The starting design was an antibody Fv modelled against RelE, the mRNA-degrading toxin of a RelBE toxin-antitoxin system from Actinomycetes. Residues are numbered sequentially along each chain.

Target: MSESRTSGPYRVVLSSAAVRSLHKVPPRIAEALVTFAFVALADNPQRRGKRLVAEFAGLWSARRGDYRIIYEIDDEVRVVGIVRVAHRSEAYRAP

Starting design: VH: QVQLVQSGAEVKKPGSSVKVSCKVSGGTLRYEVINWVRQAPGQGLEWMGRIVLSSGSANYAQKFQGRVTITADESTSTAYMELSSLRSEDTAVYYCARGDLMGAFGIWGQGTMVTVSS VL: DIQMTQSPSSLSASVGDRVTITCQASQDMSFSYNWYQHKPGKAPNLLISDVSTLQTGVPSRFSGSGSGTHFTFTISSLQPEDIATYYCQHTRLSIYTTFGQGTKLEIK

A model of the two together, with the target as the first chain:
């Protein structure tokens, strides 16, 4: 059955941490990151990013300019969970 | 309104298995996700696994991998949890719970007491 | 995976006291943290979802906060009916979850 090929986009949800991290970036950047998440990641989250390894295994990272969006994918319910956004210099550091 | 109704209490001998049912009524979501959580006497809550009712796809906690099987019958909106090779430490109340998209458990079944004794 | 360390394991307080329970994640993979109240003979009850969102019907004396790896749950003025065990929960969307060990709250 090819329903997954005709299914609509993934549903995108933002954690509290993701919302707080968006408030830490310039407004025009935050706007672009949100658009990317709700359009590009919703369309094909596996193609738009890469799986992370080691202590970040199970998460994904997508690049948008100098910023990274860290997210998770639940394919069975077609959901993308945005964990946080960060500048590439800080994306993988402890807060 | 969504309700989760579980099967009744069970008394089992060590080495046997138990299968607890959880019927979802009033659900309208395409992707109902049912979780299983247990609590042994004097112990904390322990997540066992989850299933997506529509697909039958299950994920398990590492501790229970190999002993627990979670299944679903979509036509009856019922999830099942089967725990095999029972031991006395498996004596617990077993709950099913519906998780939202971020994994919060807002709706719980009434619990099923499983007693394992010789 | 992520371990959740909840403290204290037990707590005794007087009616009217401010009660604080903490939960620490072993890694900052923060996406959702929830708080439950569990009374003997009843199913657990979701009080707070996603760090700070109070559930419908839950009294406003309950609150949650935190970021990174440290999260707190507060009862601003303890009531007799608040005797229960409280649990934090970390989730990986709806796929995996981990509960803290619990905090047993008693009234002195």
């Amino acid at each position: 059955m090819s329903e997954s090929r005709t299914s609509g986009p993934y549903r995108v949800v933002l954690s509290s941490a993701a919302v707080r991290s968006l408030h830490k970036v310039p407004p025009r950047i935050a706007e672009a990151l949100v658009t990317f998440a709700f359009v590009a990641l919703a369309d094909n989250p596996q193609r738009r990013g890469k799986r992370l390894v080691a202590e970040f295994a199970g998460l994904w990272s997508a690049r948008r300019g100098d910023y990274r969006i860290i997210y998770e994918i639940d394919d069975e319910v077609r959901v993308v969970g945005i964990v946080r956004v960060a500048h590439r210099s800080e994306a993988y550091r402890a807060p | 309104q969504v309700q989760l109704v579980q099967s009744g209490a069970e008394v089992k001998k060590p080495g046997s298995s138990v299968k607890v049912s959880c019927k979802v009524s009033g659900g309208t979501l395409r992707y109902e996700v049912i979780n299983w959580v247990r609590q042994a006497p004097g112990q904390g809550l322990e997540w066992m696994g989850r299933i997506v009712l529509s697909s039958g796809s299950a994920n398990y906690a590492q501790k229970f991998q190999g002993r627990v099987t979670i299944t679903a019958d979509e036509s009856t909106s019922t999830a099942y949890m089967e725990l095999s090779s029972l031991r006395s430490e498996d004596t617990a109340v077993y709950y099913c719970a519906r998780g939202d998209l971020m994994g919060a458990f807002g709706i719980w079944g009434q619990g099923t007491m499983v007693t394992v004794s010789s | 995976d992520i371990q959740m360390t909840q403290s204290p394991s037990s707590l005794s307080a007087s009616v009217g006291d401010r009660v604080t329970i903490t939960c620490q994640a072993s890694q900052d993979m923060s996406f959702s943290y929830n708080w439950y109240q569990h009374k003997p003979g009843k199913a657990p009850n979701l009080l707070i979802s996603d760090v700070s969102t109070l559930q419908t019907g839950v009294p406003s004396r309950f609150s949650g906060s935190g970021s990174g790896t440290h999260f707190t749950f507060t009862i601003s003025s303890l009531q007799p009916e608040d005797i229960a065990t409280y649990y934090c929960q970390h989730t990986r969307l709806s796929i995996y979850t981990t509960f803290g060990q619990g905090t047993k709250l008693e009234i002195k």

Light-chain CDR-L3 lay across the target's strand residues E72, I73, D74, V79 and G81, while CDR-L1 reached L59, S15 and P95 and CDR-L2 met S16. The heavy chain covered the target's E76–V77 loop, paired its R50 with target D74, and placed CDR-H3 against R11, S15 and V79. All structures and binding effects here came from computer models, and none was measured.

Trial 1 was light-chain D50->K, in CDR-L2. The aspartate had hydrogen-bonded with both the side chain and backbone of target S16, in a helix. The mutation was predicted to weaken binding greatly, and no reliable pose emerged. A short carboxylate can accept hydrogen bonds that a long, positive lysine side chain cannot, which may explain the loss.

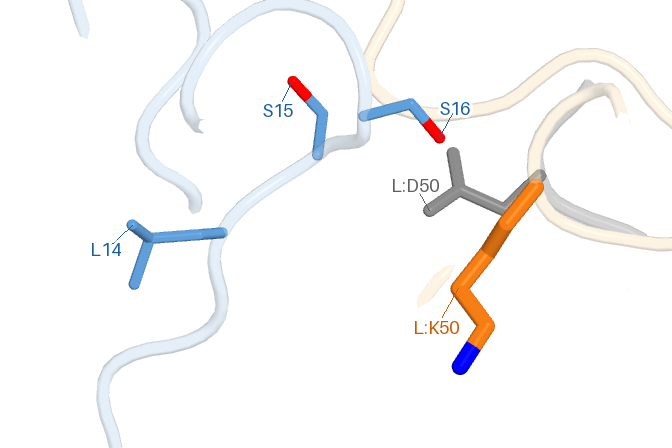
Light-chain D50->K, laid onto the earlier pose near target L14, S15 and S16, with the old side chain gray, the new one orange and target residues blue. Throughout, dashed lines are the polar contacts of just the one model drawn; some don't hold up in repeat predictions, and the text doesn't count them.

Trial 2 made light-chain D28->T in CDR-L1, where the aspartate rested against P95 at the target's C-terminus. Predicted affinity was essentially unchanged, so the start remained the running best. Threonine kept the proline contact, and light-chain D50 picked up target S15. Touching the proline apparently did not require a charge.

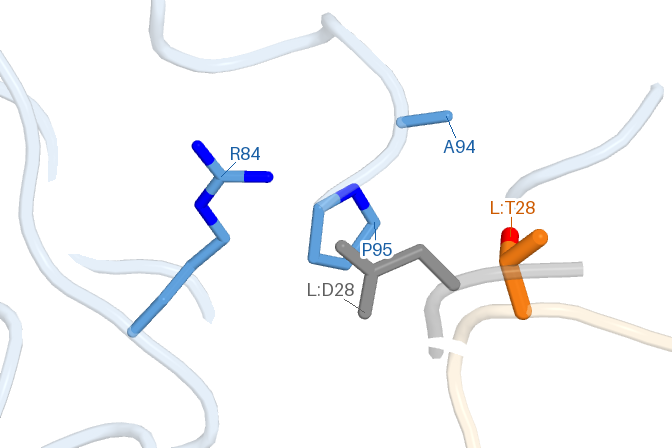
Light-chain D28->T with target R84, A94 and P95.

In trial 3, light-chain M29->T replaced a CDR-L1 methionine that touched L59 in a target loop. This was computed to be favorable and became the running best. Threonine contacted target F56 as well as L59, so the gain may have come from fuller contact with this hydrophobic patch.

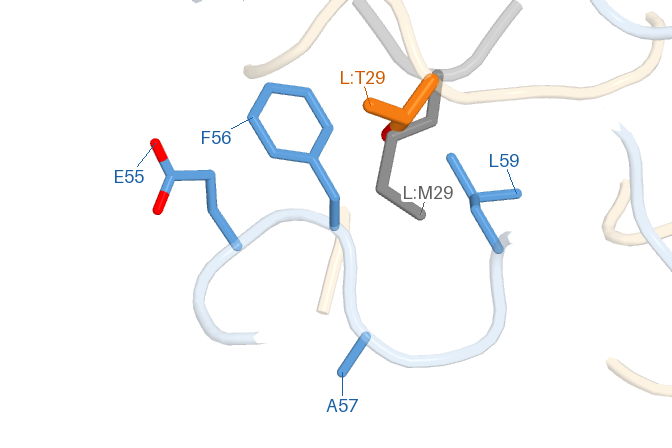
Light-chain M29->T with target E55, F56, A57 and L59.

Trial 4 combined light-chain D50->L and I95->F. D50 held the hydrogen bonds to target S16, and I95, in CDR-L3, lay against target D74. Predicted affinity decreased sharply, and the pair was dropped. The complex could not be placed with confidence. Leucine's side chain cannot hydrogen-bond and phenylalanine adds rigid bulk, but their effects could not be separated.

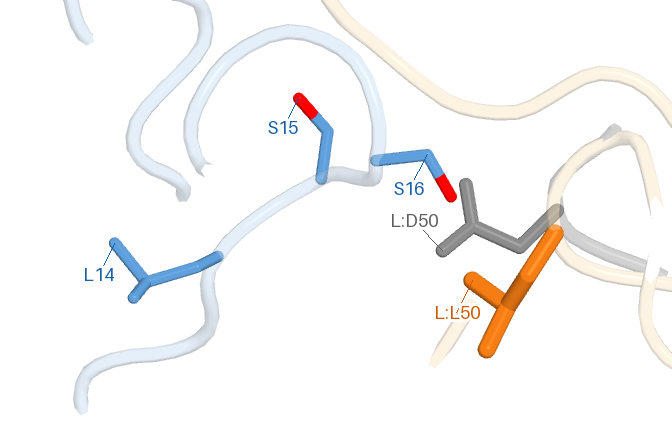
Light-chain D50->L, laid onto the earlier pose near target L14, S15 and S16.

Trial 5 tested light-chain I95->M, again replacing the isoleucine beside target D74. The mutation was expected to enhance affinity and was carried forward. Methionine touched both I73 and D74 of the target, while light-chain L93 gave up its contact with I73. An unbranched, flexible side chain probably lay along this strand more easily.

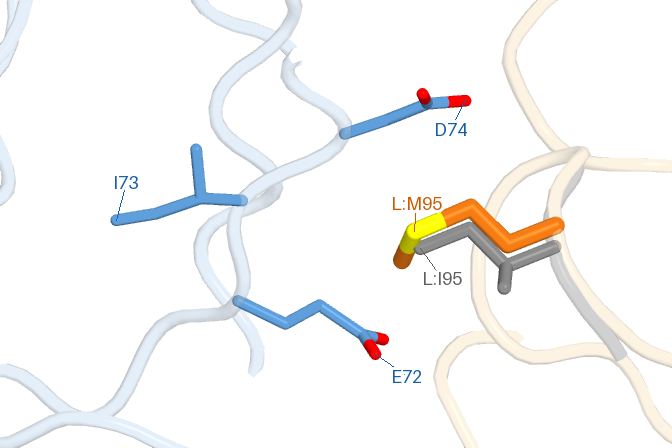
Light-chain I95->M with target E72, I73 and D74.

Trial 6 moved to CDR-H2 with heavy-chain V52->I, where the valine sat against target V77. It was computed to be strongly unfavorable, leaving the running best in place. No dependable pose was found, so contacts could not explain the result. Isoleucine is only one carbon larger, and the fit there may already have been tight.

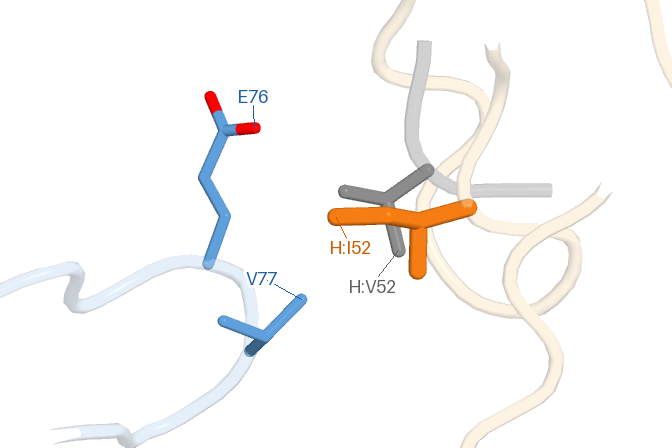
Heavy-chain V52->I with target E76 and V77.

In trial 7, light-chain M95->G removed the side chain lying along target I73 and D74. This was expected to reduce affinity severely and was not kept. Glycine made no lasting contact. Light-chain R92 and L93 gained hydrogen bonds involving backbone atoms, with target A57 and E72 respectively, but L93 lost target V79 and G81, and heavy-chain L101 also lost V79. The methionine may have helped seat CDR-L3 as well as supplying its own contacts.

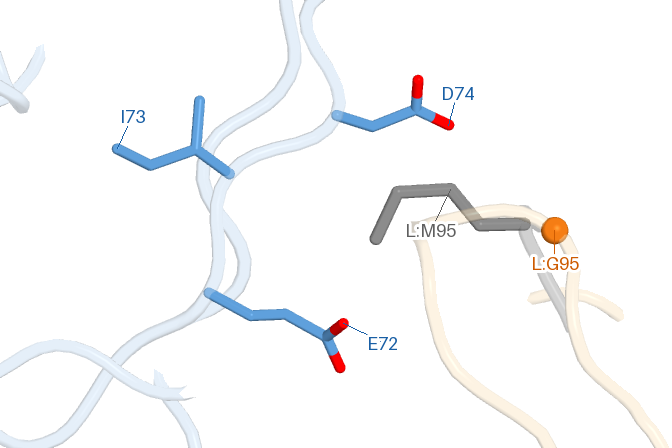
Light-chain M95->G with target E72, I73 and D74.

Trial 8 was light-chain T29->F, replacing the threonine against target F56 and L59. Its computed effect was about neutral, and threonine stayed. The ring kept both contacts and added target I70, V83 and R84, while light-chain D28 formed a salt bridge with R84. However, light-chain D50 lost its packing against target S16 and a hydrogen bond to that residue's backbone. Gains at one loop plausibly cancelled losses at the other.

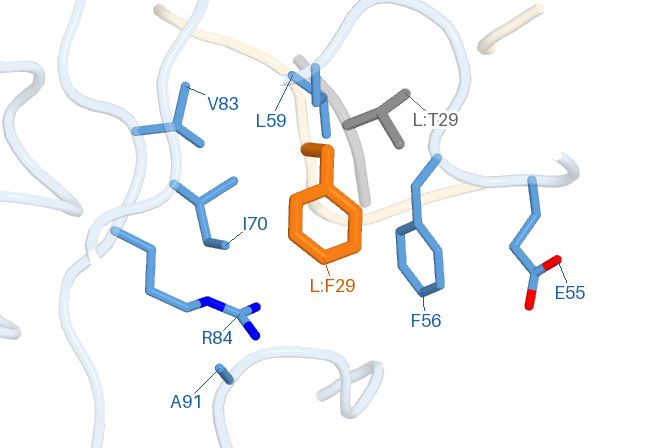
Light-chain T29->F with target E55, F56, L59, I70, V83, R84 and A91.

Trial 9 paired light-chain L93->M and S94->K in CDR-L3. The leucine touched target E72, V79 and G81, and the serine hydrogen-bonded to D74. Together they were predicted to weaken binding and were set aside. Methionine kept the leucine's contacts, adding D74 and a backbone hydrogen bond to E72. Lysine touched D74 but, despite its opposite charge, formed no salt bridge or hydrogen bond. Light-chain M95 lost target I73 and D74, and heavy-chain L101 lost V79. These losses may have outweighed new contacts elsewhere, though neither mutation could be blamed individually.

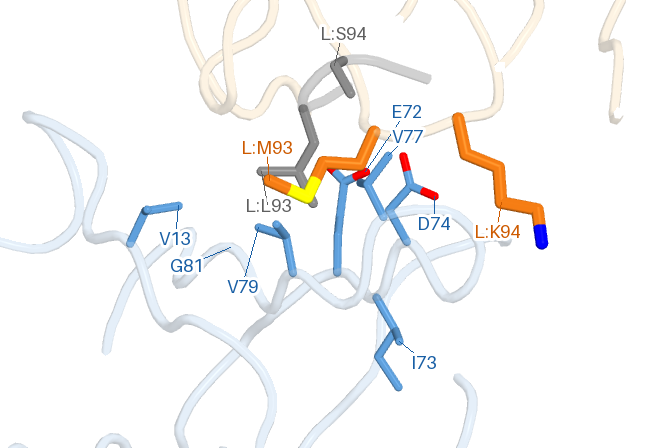
Light-chain L93->M and S94->K with target V13, E72, I73, D74, V77, V79 and G81.

Trial 10 brought together heavy-chain L101->E and light-chain D28->T. In the running best, the CDR-H3 leucine lay against target R11, V77 and V79, and the aspartate against P95. Predicted affinity increased, and both mutations were carried forward. Glutamate formed a salt bridge with target R11 and touched V13, while threonine kept P95. Elsewhere, light-chain T69 lost P95, and heavy-chain R30 came near the like-charged target R78. Since D28->T alone had been neutral in an earlier background, the new charge pair was the likelier source of the gain.

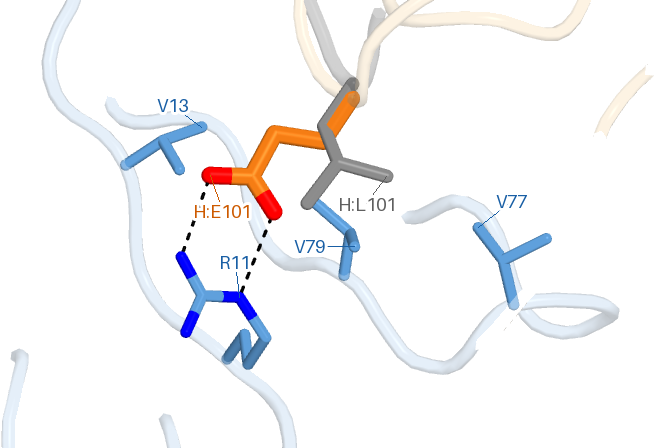
Heavy-chain L101->E with target R11, V13, V77 and V79.

Trial 11 introduced light-chain F31->Y and D50->Y. The CDR-L1 phenylalanine now contacted target V13, S15, E72, G81 and I82, and D50 hydrogen-bonded to the backbone of S16. The combination was computed to be highly unfavorable and was discarded. Its binding mode was uncertain. An added hydroxyl in a crowded site, or a large ring replacing the carboxylate, could each have been responsible.

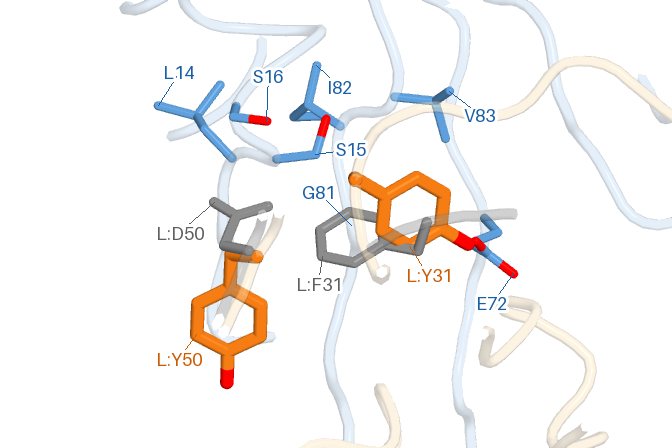
Light-chain F31->Y and D50->Y, laid onto the earlier pose near target L14, S15, S16, E72, G81, I82 and V83.

Trial 12 made heavy-chain R30->N and light-chain L93->F. The CDR-H1 arginine sat near target R78, and the leucine covered target E72, I73, V79 and G81. A large drop in affinity was predicted, so neither was kept. The model settled on no trustworthy arrangement. Removing a repulsion would ordinarily help, which cast suspicion on the bulkier phenylalanine, but neither mutation was tested alone.

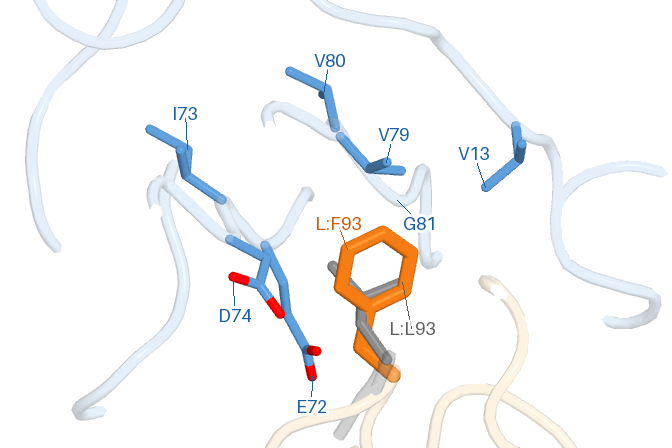
Light-chain L93->F with target V13, E72, I73, D74, V79, V80 and G81.

Trial 13 tested light-chain F31->N, replacing the ring that spanned target V13, S15, E72, G81 and I82. The mutation was predicted to weaken binding drastically and was not adopted. No clear pose remained. A small polar amide probably could not fill the space that phenylalanine occupied across these strands.

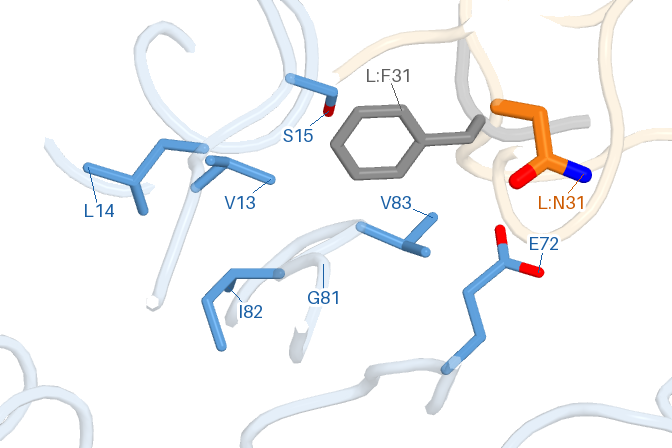
Light-chain F31->N, laid onto the earlier pose near target V13, L14, S15, E72, G81, I82 and V83.

Trial 14 combined light-chain D50->Y and R92->N. D50 bonded to target S16, while R92, in CDR-L3, made a salt bridge with target E72 and a hydrogen bond to the backbone of G58. The pair was expected to reduce affinity greatly, and the running best stood. The modelled placement was unreliable. Asparagine lacks arginine's charge and reach, but every variant lacking D50 had fared as badly, so the cost of losing R92 was unresolved.

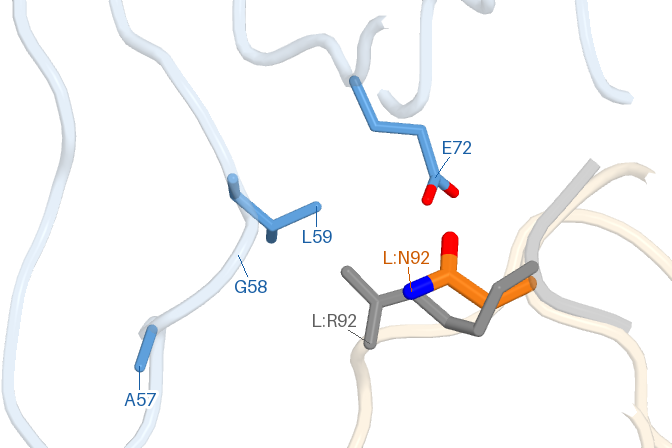
Light-chain R92->N, laid onto the earlier pose near target A57, G58, L59 and E72.

Trial 15 was heavy-chain Y31->H, in CDR-H1, where the tyrosine leaned on target V77. Predicted affinity hardly moved, and tyrosine was retained. Histidine made no consistent contact, suggesting that this interaction contributed little.

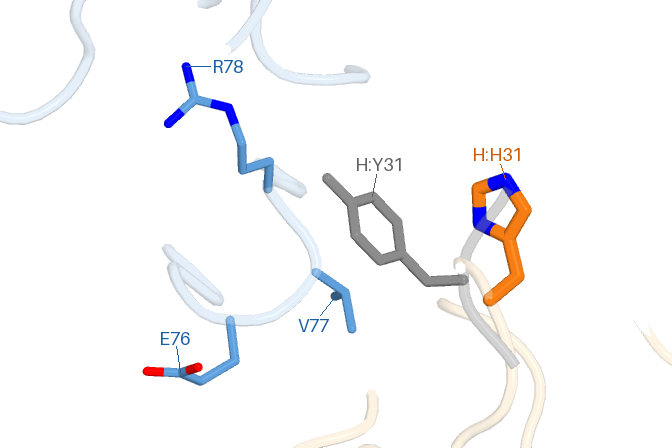
Heavy-chain Y31->H with target E76, V77 and R78.

The overall best design came from trial 10 and carried heavy-chain L101->E with light-chain D28->T, M29->T and I95->M. It was predicted to bind far more strongly than the start, with a confidently modelled interface.

Final design: VH: QVQLVQSGAEVKKPGSSVKVSCKVSGGTLRYEVINWVRQAPGQGLEWMGRIVLSSGSANYAQKFQGRVTITADESTSTAYMELSSLRSEDTAVYYCARGDEMGAFGIWGQGTMVTVSS VL: DIQMTQSPSSLSASVGDRVTITCQASQTTSFSYNWYQHKPGKAPNLLISDVSTLQTGVPSRFSGSGSGTHFTFTISSLQPEDIATYYCQHTRLSMYTTFGQGTKLEIK

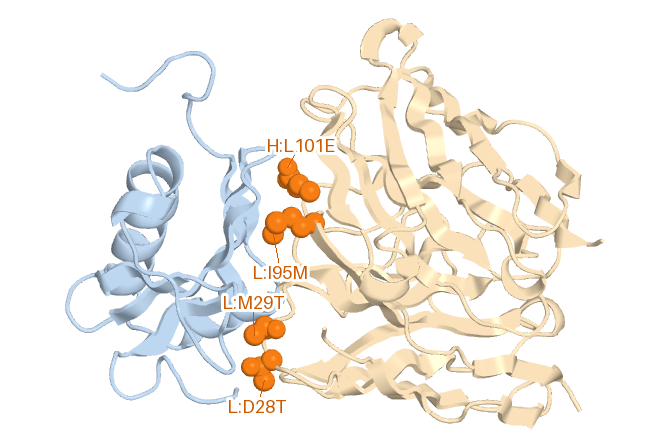
The whole final complex, with the target pale blue, the binder pale orange and side chains that differ from the start as orange spheres.

Overall, the predictions favored close packing on the target's strands, flanked by matched polar partners. In the light chain, that meant phenylalanine at 31 over target V13, G81 and I82, aspartate at 50 against S16, flexible methionine at 95 along I73 and D74, and threonine or phenylalanine at 29 reaching F56 and L59. In the heavy chain, they favored valine at 52 beside target V77 and, most likely, glutamate at 101 opposite R11. Light-chain R92, L93 and S94 and heavy-chain R50 served the acidic target residues E72 and D74, though none was tested alone. Light-chain 28 and heavy-chain 31 tolerated the substitutions tried.

The predictions argued against replacing light-chain D50, putting a small polar residue at light-chain 31 or glycine at light-chain 95, and enlarging heavy-chain V52 even slightly. Extra contacts in one place brought no predicted benefit when established ones were lost elsewhere.